The surface covered by the binder, an antibody Fv, was a β-sheet face and its flanking loops on a cold-shock protein from Alphaproteobacteria. Exposed aromatic side chains lay there among charged, mostly basic ones.

Target sequence: MALGTVKWFSTTKGYGFIRPDEGARDIFVHITALRRSGLAGLVEGERVEFELTQDSEGKASATSLRLLASAPQDKGAPDPSGD

Starting design: VH: EVQLQQSGTVLARPGASVKMSCEASGYTFTDYMIHWVKQRPGQGLEWIGAIFPEYDLTSYIQKFKGKAKLTAVTSTTSVYMELSSLTNEDSAVYYCTLQFFGDGLAYWGQGTLVTVSA VL: EIVLTQSPVTLSVTPGDSVSLSCRASRDLYDDLHWFQQTSHESPRLLIKYAKTLQSGIPSRFSGSGSGTDFTLSINSVETEDFGMYFCQQSRTAEYTFGGGTKLEIK

In silico complex, binder last:
């Protein structure tokens, strides 16, 4: 199980990439993996949880995807510790 | 060892079509995209599009939609690019290139020179 | 379409000089910017990936810096084999683009 942020996805092209929170690689995601996860598409900047699948050549792809509900960010609030 | 071997020089007349090949080896052909890049003599690099053989997915920059057509043949691990309705502006070297996901465009074919003249 | 603007267009130097080449993007690329060298009618060669990471086999006199919209390729002590064209390329979106190039030539 991994967490990441959607880099881009195109329903017209049928694929996209996720930038995982850990590691330097872009993670490939195909539209069929989204459909099997009950998702119609992804939007740049969305937070996702997914399973990372790798083949013998190091190709990484995302499956079992779930959008994370972001807690509302309290914008403009000062840091309580020193602001 | 990853290698991309491209077909030879093409001489063509205006209005014709040309089909060039890029044979890939040294990796699992269906797992990654092959990209195509145009370079006119003495000019810069221009991205044309890419093909993902496993899903038979293609992507093109708008300028090349309808001009270029990418196809893949898994049994020979080859990608083809067809350019249609050729004009002098299509005279260029065309490269195929490969990147592994999360990496750069590190592997390049030797290029195919296309010359369009009356 | 993401536009990449390289400067200068031409840079004339003597072997041993140190130089910097600029690439400016029309939008935030984060670190999705790569550098290529092309010499003597050969295929392009990847030098730097993801703004700062040196590609395996590339001499350490090459380095990359920057993020966002402003990126720099630096060459410490130019060698004679370094003269040629340099291109930046973005992979931020599905449709890649290249900069117009900088020609590094002998003075």
């Amino acid at each position: 199980m991994a967490l990441g942020t959607v880099k881009w996805f195109s329903t017209t092209k049928g694929y996209g990439f996720i930038r995982p929170d850990e590691g330097a690689r872009d993670i490939f995601v195909h539209i069929t993996a989204l459909r099997r996860s009950g998702l119609a598409g992804l939007v740049e900047g969305e937070r996702v949880e997914f399973e990372l699948t790798q083949d013998s050549e190091g190709k990484a792809s995302a499956t079992s995807l779930r959008l994370l509900a972001s807690a509302p960010q309290d914008k403009g609030a000062p840091d309580p510790s020193g602001d | 060892e990853v290698q991309l071997q491209q077909s030879g020089t093409v001489l063509a007349r205006p209005g014709a079509s040309v089909k060039m090949s890029c044979e890939a080896s040294g990796y699992t052909f269906t797992d990654y995209m092959i990209h195509w890049v145009k370079q006119r003599p003495g000019q810069g690099l221009e991205w044309i599009g890419a093909i993902f053989p496993e899903y038979d997915l293609t992507s093109y920059i708008q300028k090349f939609k309808g001009k270029a057509k990418l196809t893949a043949v898994t049994s020979t691990t080859s990608v083809y690019m067809e350019l249609s309705s050729l004009t002098n502006e299509d005279s260029a070297v065309y490269y195929c290139t490969l990147q592994f996901f999360g990496d750069g465009l590190a592997y390049w074919g030797q290029g195919t020179l296309v010359t369009v003249s009356a | 379409e993401i536009v990449l603007t390289q400067s200068p267009v031409t840079l004339s130097v003597t072997p041993g000089d140190s130089v910097s080449l600029s690439c400016r993007a029309s939008r935030d690329l984060y670190d999705d910017l790569h550098w290529f060298q092309q010499t003597s009618h050969e295929s392009p060669r990847l030098l730097i990936k993801y703004a700062k990471t040196l590609q395996s086999g590339i001499p350490s006199r090459f380095s990359g810096s920057g993020s966002g919209t402003d990126f720099t390729l630096s060459i410490n002590s130019v060698e004679t084999e370094d003269f040629g064209m340099y291109f930046c390329q973005q992979s931020r979106t599905a449709e890649y683009t290249f900069g117009g190039g900088t020609k590094l030539e002998i003075k």

All structures and changes in binding were predicted, and none was measured. Residues were numbered sequentially along each chain, without an antibody numbering scheme. The starting design served as the initial running best.

Against the target, the heavy-chain Y55F/F101G mutant was predicted to perform far worse than the running best. Heavy-chain Tyr55 (CDR-H2) had packed against target Phe28 and His30, and heavy-chain Phe101 (CDR-H3) against target Phe17, Phe28 and Lys59. No reliable pose emerged. Removing a whole ring from this aromatic patch seemed costlier than removing a hydroxyl, but the changes were not separated.

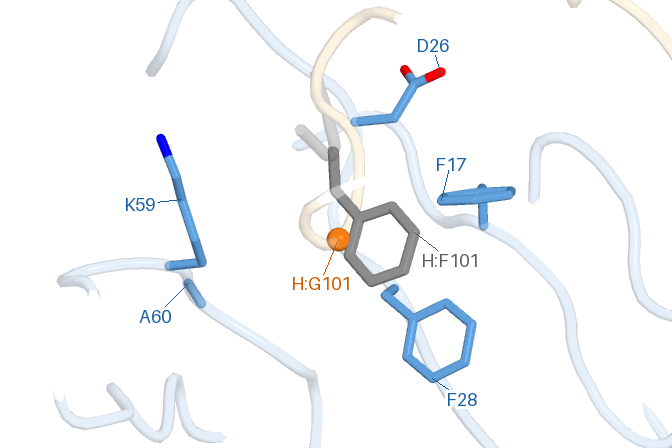
Heavy-chain F101G beside target Phe17, Phe28 and Lys59, with the old side chain gray, the new one orange and target residues blue. These views use one predicted model apiece and draw its polar contacts as dashes; the discussion ignores those that don't recur across predictions.

Introducing heavy-chain L57I/F101Y sharply decreased predicted affinity. In CDR-H2, heavy-chain Ile57 kept the leucine's contact with target Tyr15 and added target Lys13, while heavy-chain Tyr101 retained the phenylalanine's partners. Light-chain Ala94 lost its packing on target Lys13. These modest differences did not explain so large a drop.

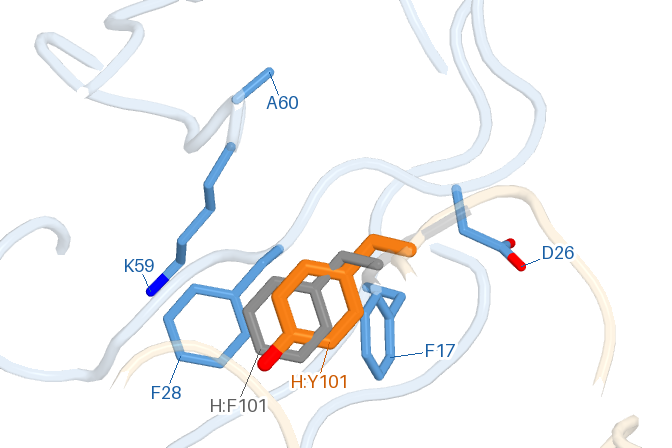
Heavy-chain F101Y with target Phe17, Phe28 and Lys59.

For heavy-chain Y55S/L57R, the computed consequence for complex formation was a large loss. The binder could not be placed with confidence. Serine was probably too small to replace the tyrosine against target Phe28 and His30, and arginine put a positive charge where leucine had met target Tyr15, close to target Lys13.

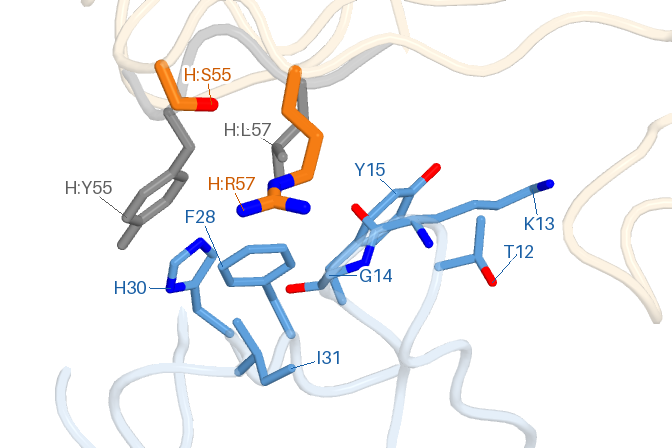
Heavy-chain Y55S/L57R laid onto the earlier design's pose, near target Lys13, Tyr15, Phe28 and His30.

Taken together, heavy-chain D31G/F101Y appeared to strongly disfavor binding in the model. Heavy-chain Asp31 (CDR-H1) had packed on target Lys59 and formed a salt bridge with it, despite lying near target Asp55 and Glu57. Glycine could supply neither interaction, and the pose became uncertain. F101Y had again accompanied a large loss, suggesting that a hydroxyl suited the aromatic patch poorly, although it was never tested alone.

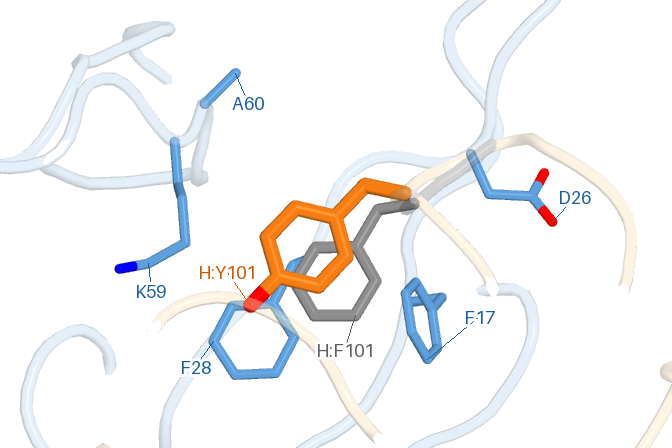
Heavy-chain F101Y among target Phe17, Asp26, Phe28 and Lys59.

The light-chain T93G/A94P mutant's predicted affinity rose above the running best. In CDR-L3, light-chain Gly93 only grazed target Trp8, as the threonine had, and light-chain Pro94 packed on target Trp8 and Lys13, as the alanine had. Light-chain Arg92 gained packing on target Lys7. A flexible glycine followed by a rigid proline may have settled the loop against the tryptophan. Both changes were carried forward.

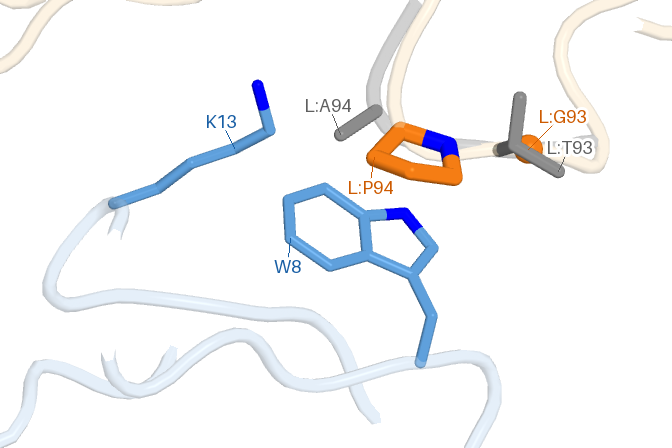
Light-chain T93G/A94P next to target Trp8 and Lys13.

The mutant combining heavy-chain S59R with light-chain T53I was expected to perform far worse than the running best. Heavy-chain Ser59 (CDR-H2) had packed on and hydrogen-bonded to target Lys13, whereas light-chain Thr53 (CDR-L2) had scarcely reached target Arg25. No dependable pose remained. A bulky arginine crowding the lysine was a plausible cause.

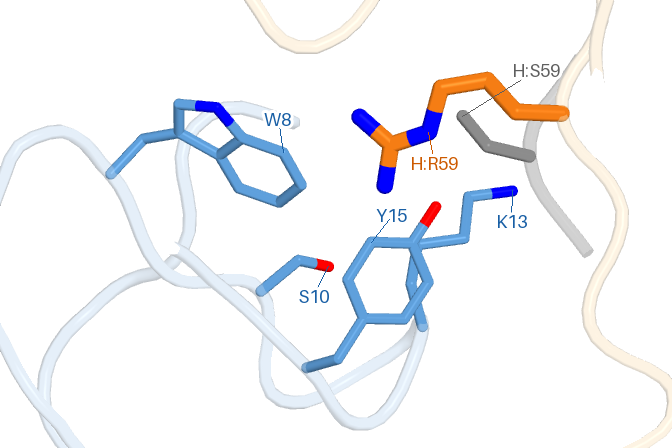
Heavy-chain S59R near target Trp8, Lys13 and Tyr15.

Introducing heavy-chain F52I/D56G into CDR-H2 increased predicted affinity. Heavy-chain Phe52 had packed on target Phe28, and the isoleucine reached both Phe28 and Tyr15, perhaps because a branched side chain fitted better between the rings. Heavy-chain position 56 made no stable contact before or after.

CDR-H1 contacts also changed. Heavy-chain Thr30 and Met33 gained packing on target Lys59 and Phe17, respectively, and heavy-chain Asp31 hydrogen-bonded to the backbone of target Ala60 and no longer lay close to target Asp55. Hydrogen bonds from heavy-chain Thr28 to target Glu57 and from heavy-chain Tyr32 to the target Lys59 backbone were lost. Both changes were retained.

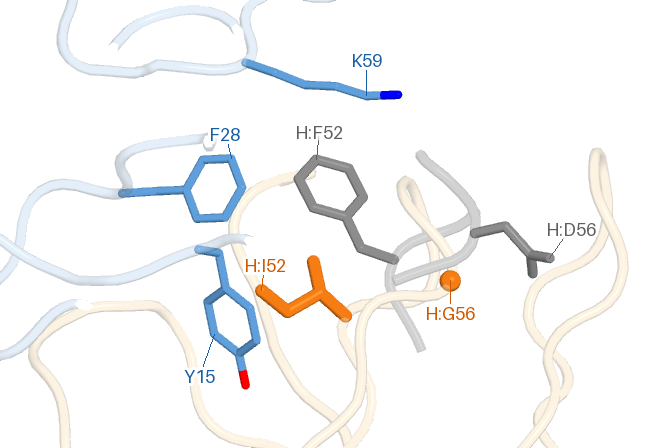
Heavy-chain F52I/D56G with target Tyr15, Phe28 and Lys59.

Heavy-chain L105V with light-chain R92G produced a loss in computed binding. Heavy-chain position 105 (CDR-H3) had no lasting target contact with either side chain. Light-chain Arg92 had formed a salt bridge with target Glu44, albeit near the like-charged target Arg19, while glycine only brushed target Lys7 and Trp8. Light-chain Asp31 also lost its bridge to target Arg19, and heavy-chain Met33 its packing on target Phe17. New contacts, from light-chain Tyr30 to target Arg19 and light-chain Asp32 to target Lys7, apparently did not compensate.

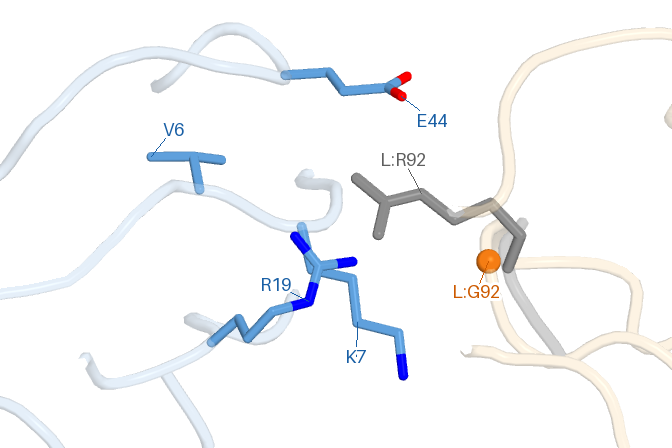
Light-chain R92G near target Lys7, Arg19 and Glu44.

As a pair, light-chain R92V/P94M appeared to weigh heavily against modelled binding. The complex had no well-defined pose. Valine could not pair with target Glu44, and methionine replaced the compact proline, which in the running best lay against target Trp8 and Pro80, with a long, flexible side chain.

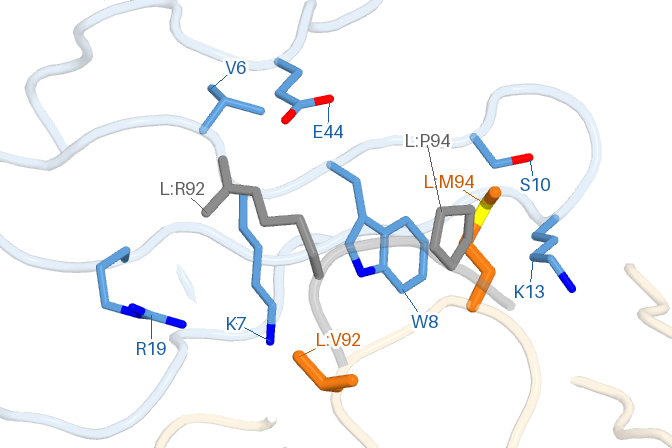
Light-chain R92V/P94M with target Lys7, Trp8, Arg19 and Glu44.

With heavy-chain Y55L and light-chain D32S, predicted affinity sank far below the running best. Leucine removed the ring that had met target Phe28 and His30, and serine removed the CDR-L1 charge that had paired with target Arg19. Either could have contributed, and no trustworthy pose was available to distinguish them.

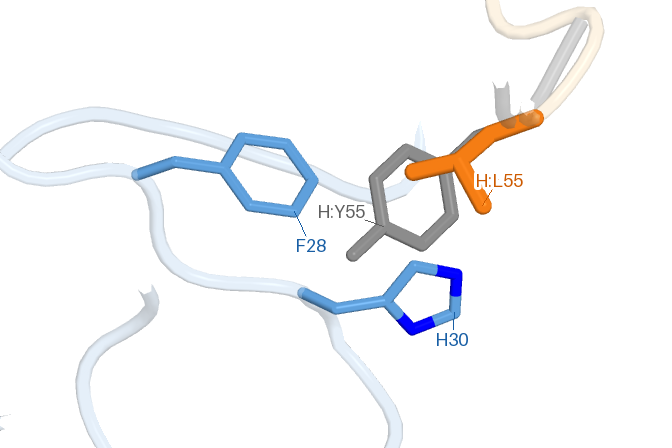
Heavy-chain Y55L laid onto the earlier design's pose, beside target Phe28 and His30.

Against the target, heavy-chain G102K with light-chain D32Y was predicted to fare far worse than the running best. The pose shifted. Light-chain Tyr32 packed on target Lys7 and Arg19 and hydrogen-bonded to the backbone of target Arg25, but the salt bridge to Arg19 was gone. Heavy-chain Gly102 (CDR-H3) had lightly touched target Arg25 and Asp26, whereas the lysine held no steady contact. Both changes made the binder more positive opposite a basic patch, which was probably unfavorable.

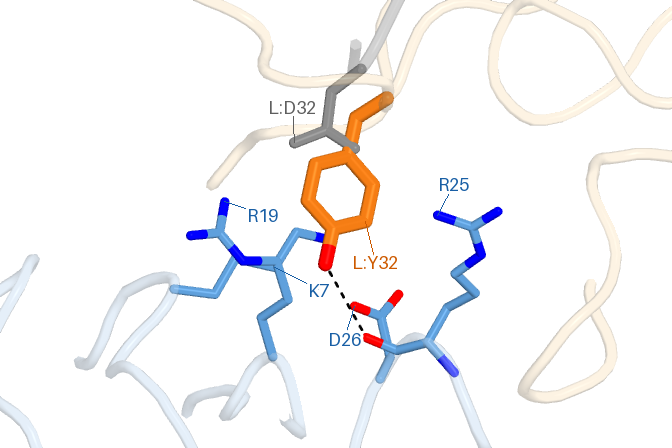
Light-chain D32Y among target Lys7, Arg19, Arg25 and Asp26.

Introducing heavy-chain G102D with light-chain S91K greatly reduced expected affinity. The binder's placement was unresolved. Light-chain Ser91 (CDR-L3) had hydrogen-bonded through its backbone to target Lys7, and a lysine there may have been crowded or repelled. Both charges at heavy-chain position 102 had now accompanied large losses, hinting at limited room beside target Arg25 and Asp26.

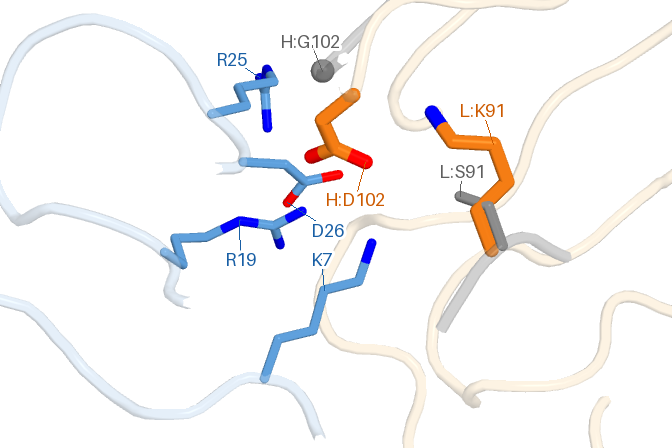
Heavy-chain G102D and light-chain S91K laid onto the earlier design's pose, near target Lys7, Arg19, Arg25 and Asp26.

For heavy-chain S59E with light-chain P94Y, the predicted effect on complex formation was a large loss. Glutamate might have been expected to complement target Lys13, on which the serine had packed, yet no convincing pose formed. Tyrosine, like methionine earlier, may have been too large for the proline's place against target Trp8.

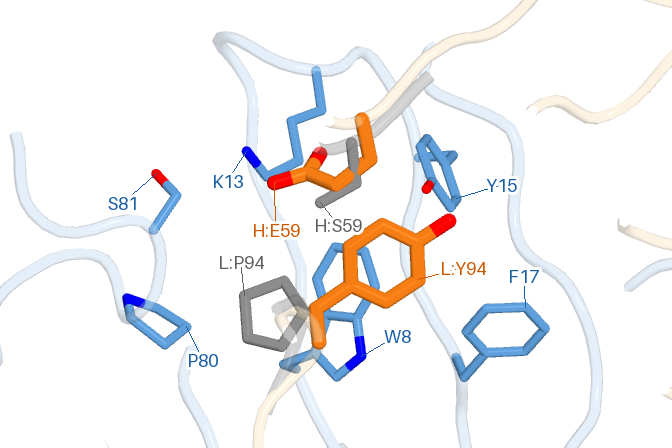
Heavy-chain S59E and light-chain P94Y laid onto the earlier design's pose, near target Trp8, Lys13, Tyr15 and Pro80.

Taken together, light-chain D32E/S91G appeared to disfavor computed binding. Light-chain Gly91 preserved the backbone hydrogen bond to target Lys7. Light-chain Glu32 kept the salt bridge to target Arg19 and added one to Lys7, but it also approached target Asp26, and light-chain Asp31 lost its bridge to Arg19. The reach of the acid may therefore have mattered as well as its charge.

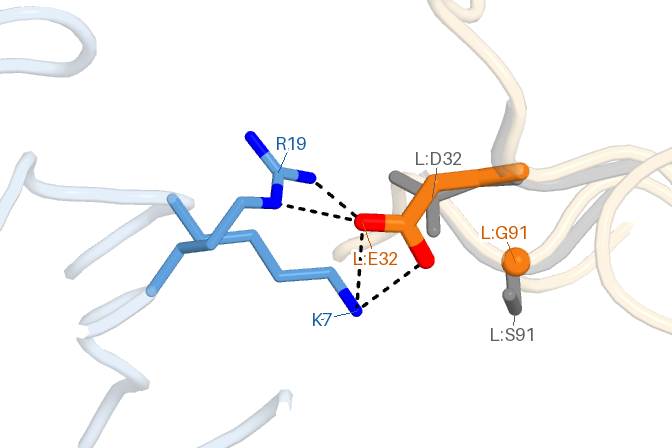
Light-chain D32E/S91G with target Lys7 and Arg19.

With heavy-chain D31W and light-chain Y50W, predicted affinity climbed above the running best. Heavy-chain Trp31 kept the aspartate's packing on target Lys59 and its hydrogen bond to the Ala60 backbone, and also packed on Ala60. In CDR-L2, light-chain Trp50 lay against target Arg25, as the tyrosine had. Light-chain Asp32 gained a salt bridge to that arginine, while heavy-chain Thr30 lost its packing on target Lys59. Broad indole rings can cover the long side chains of lysine and arginine, which may explain the gain. Both changes were kept.

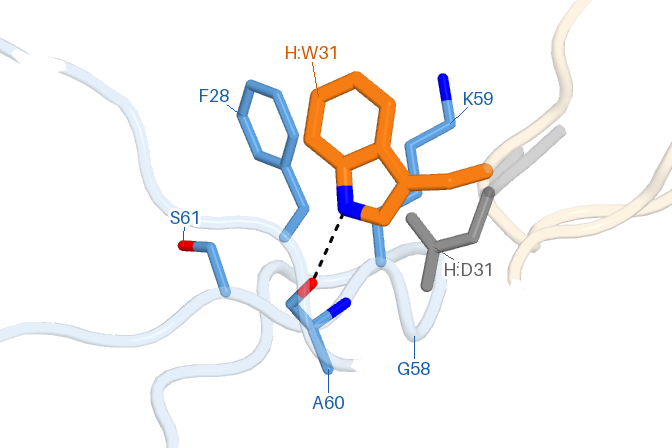
Heavy-chain D31W beside target Phe28, Lys59 and Ala60.

The heavy-chain L57E/S59H mutant was predicted to perform far worse than the running best. Heavy-chain Leu57 had packed on target Tyr15 and Phe28, whereas glutamate made only glancing contact with target Lys13 and His30. Heavy-chain His59 still packed on target Lys13, but light-chain Glu95 lost its salt bridge to it. Light-chain Asp32 exchanged target Arg25 for Lys7 and came close to target Asp26. Lost nonpolar packing was a likely contributor.

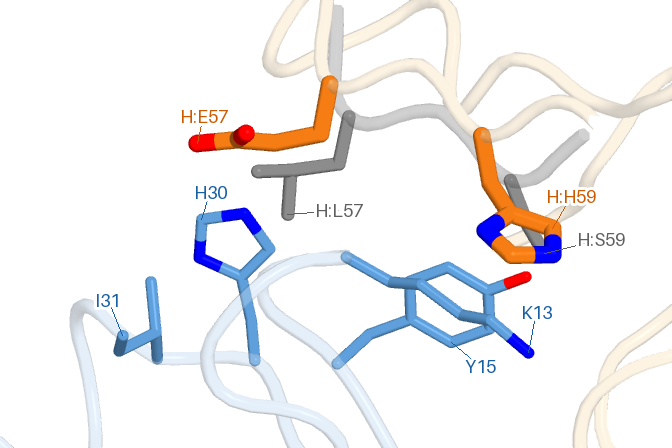
Heavy-chain L57E/S59H, with the old binder laid onto the new pose, near target Lys13, Tyr15 and His30.

The best design overall carried heavy-chain D31W/F52I/D56G and light-chain Y50W/T93G/A94P. It was predicted to bind far better than the starting design, and its interface was modelled with confidence.

Final design: VH: EVQLQQSGTVLARPGASVKMSCEASGYTFTWYMIHWVKQRPGQGLEWIGAIIPEYGLTSYIQKFKGKAKLTAVTSTTSVYMELSSLTNEDSAVYYCTLQFFGDGLAYWGQGTLVTVSA VL: EIVLTQSPVTLSVTPGDSVSLSCRASRDLYDDLHWFQQTSHESPRLLIKWAKTLQSGIPSRFSGSGSGTDFTLSINSVETEDFGMYFCQQSRGPEYTFGGGTKLEIK

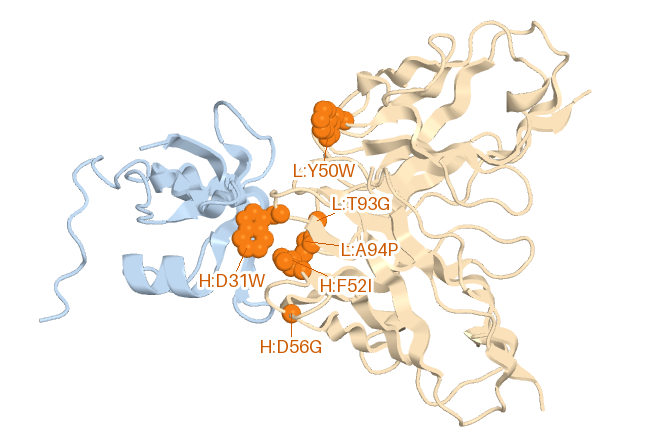
The final complex, with the target pale blue, the binder pale orange and side chains that differ from the start as orange spheres.

Because every mutant carried two changes, preferences at single positions remained inferences. The predictions favored nonpolar cover for target Tyr15, Phe17 and Phe28, supplied by heavy-chain Ile52, Tyr55, Leu57 and Phe101, and a compact light-chain Gly93–Pro94 segment at target Trp8. Around this core, they favored heavy-chain Trp31 against target Lys59 and Ala60, and light-chain Trp50 against target Arg25. Charges were paired at the rim: light-chain Asp31 and Asp32 with target Arg19 and Arg25, light-chain Glu95 with target Lys13, heavy-chain Glu54 with target Lys59, and light-chain Arg27 and Arg92 with target Glu44.

The predictions argued against shrinking the rings at heavy-chain positions 55 and 101, adding a hydroxyl at 101 or placing a charge at 57. They also disfavored replacing light-chain Asp32 or Arg92, and enlarging the small residues at heavy-chain positions 59 and 102 or light-chain positions 91 and 94.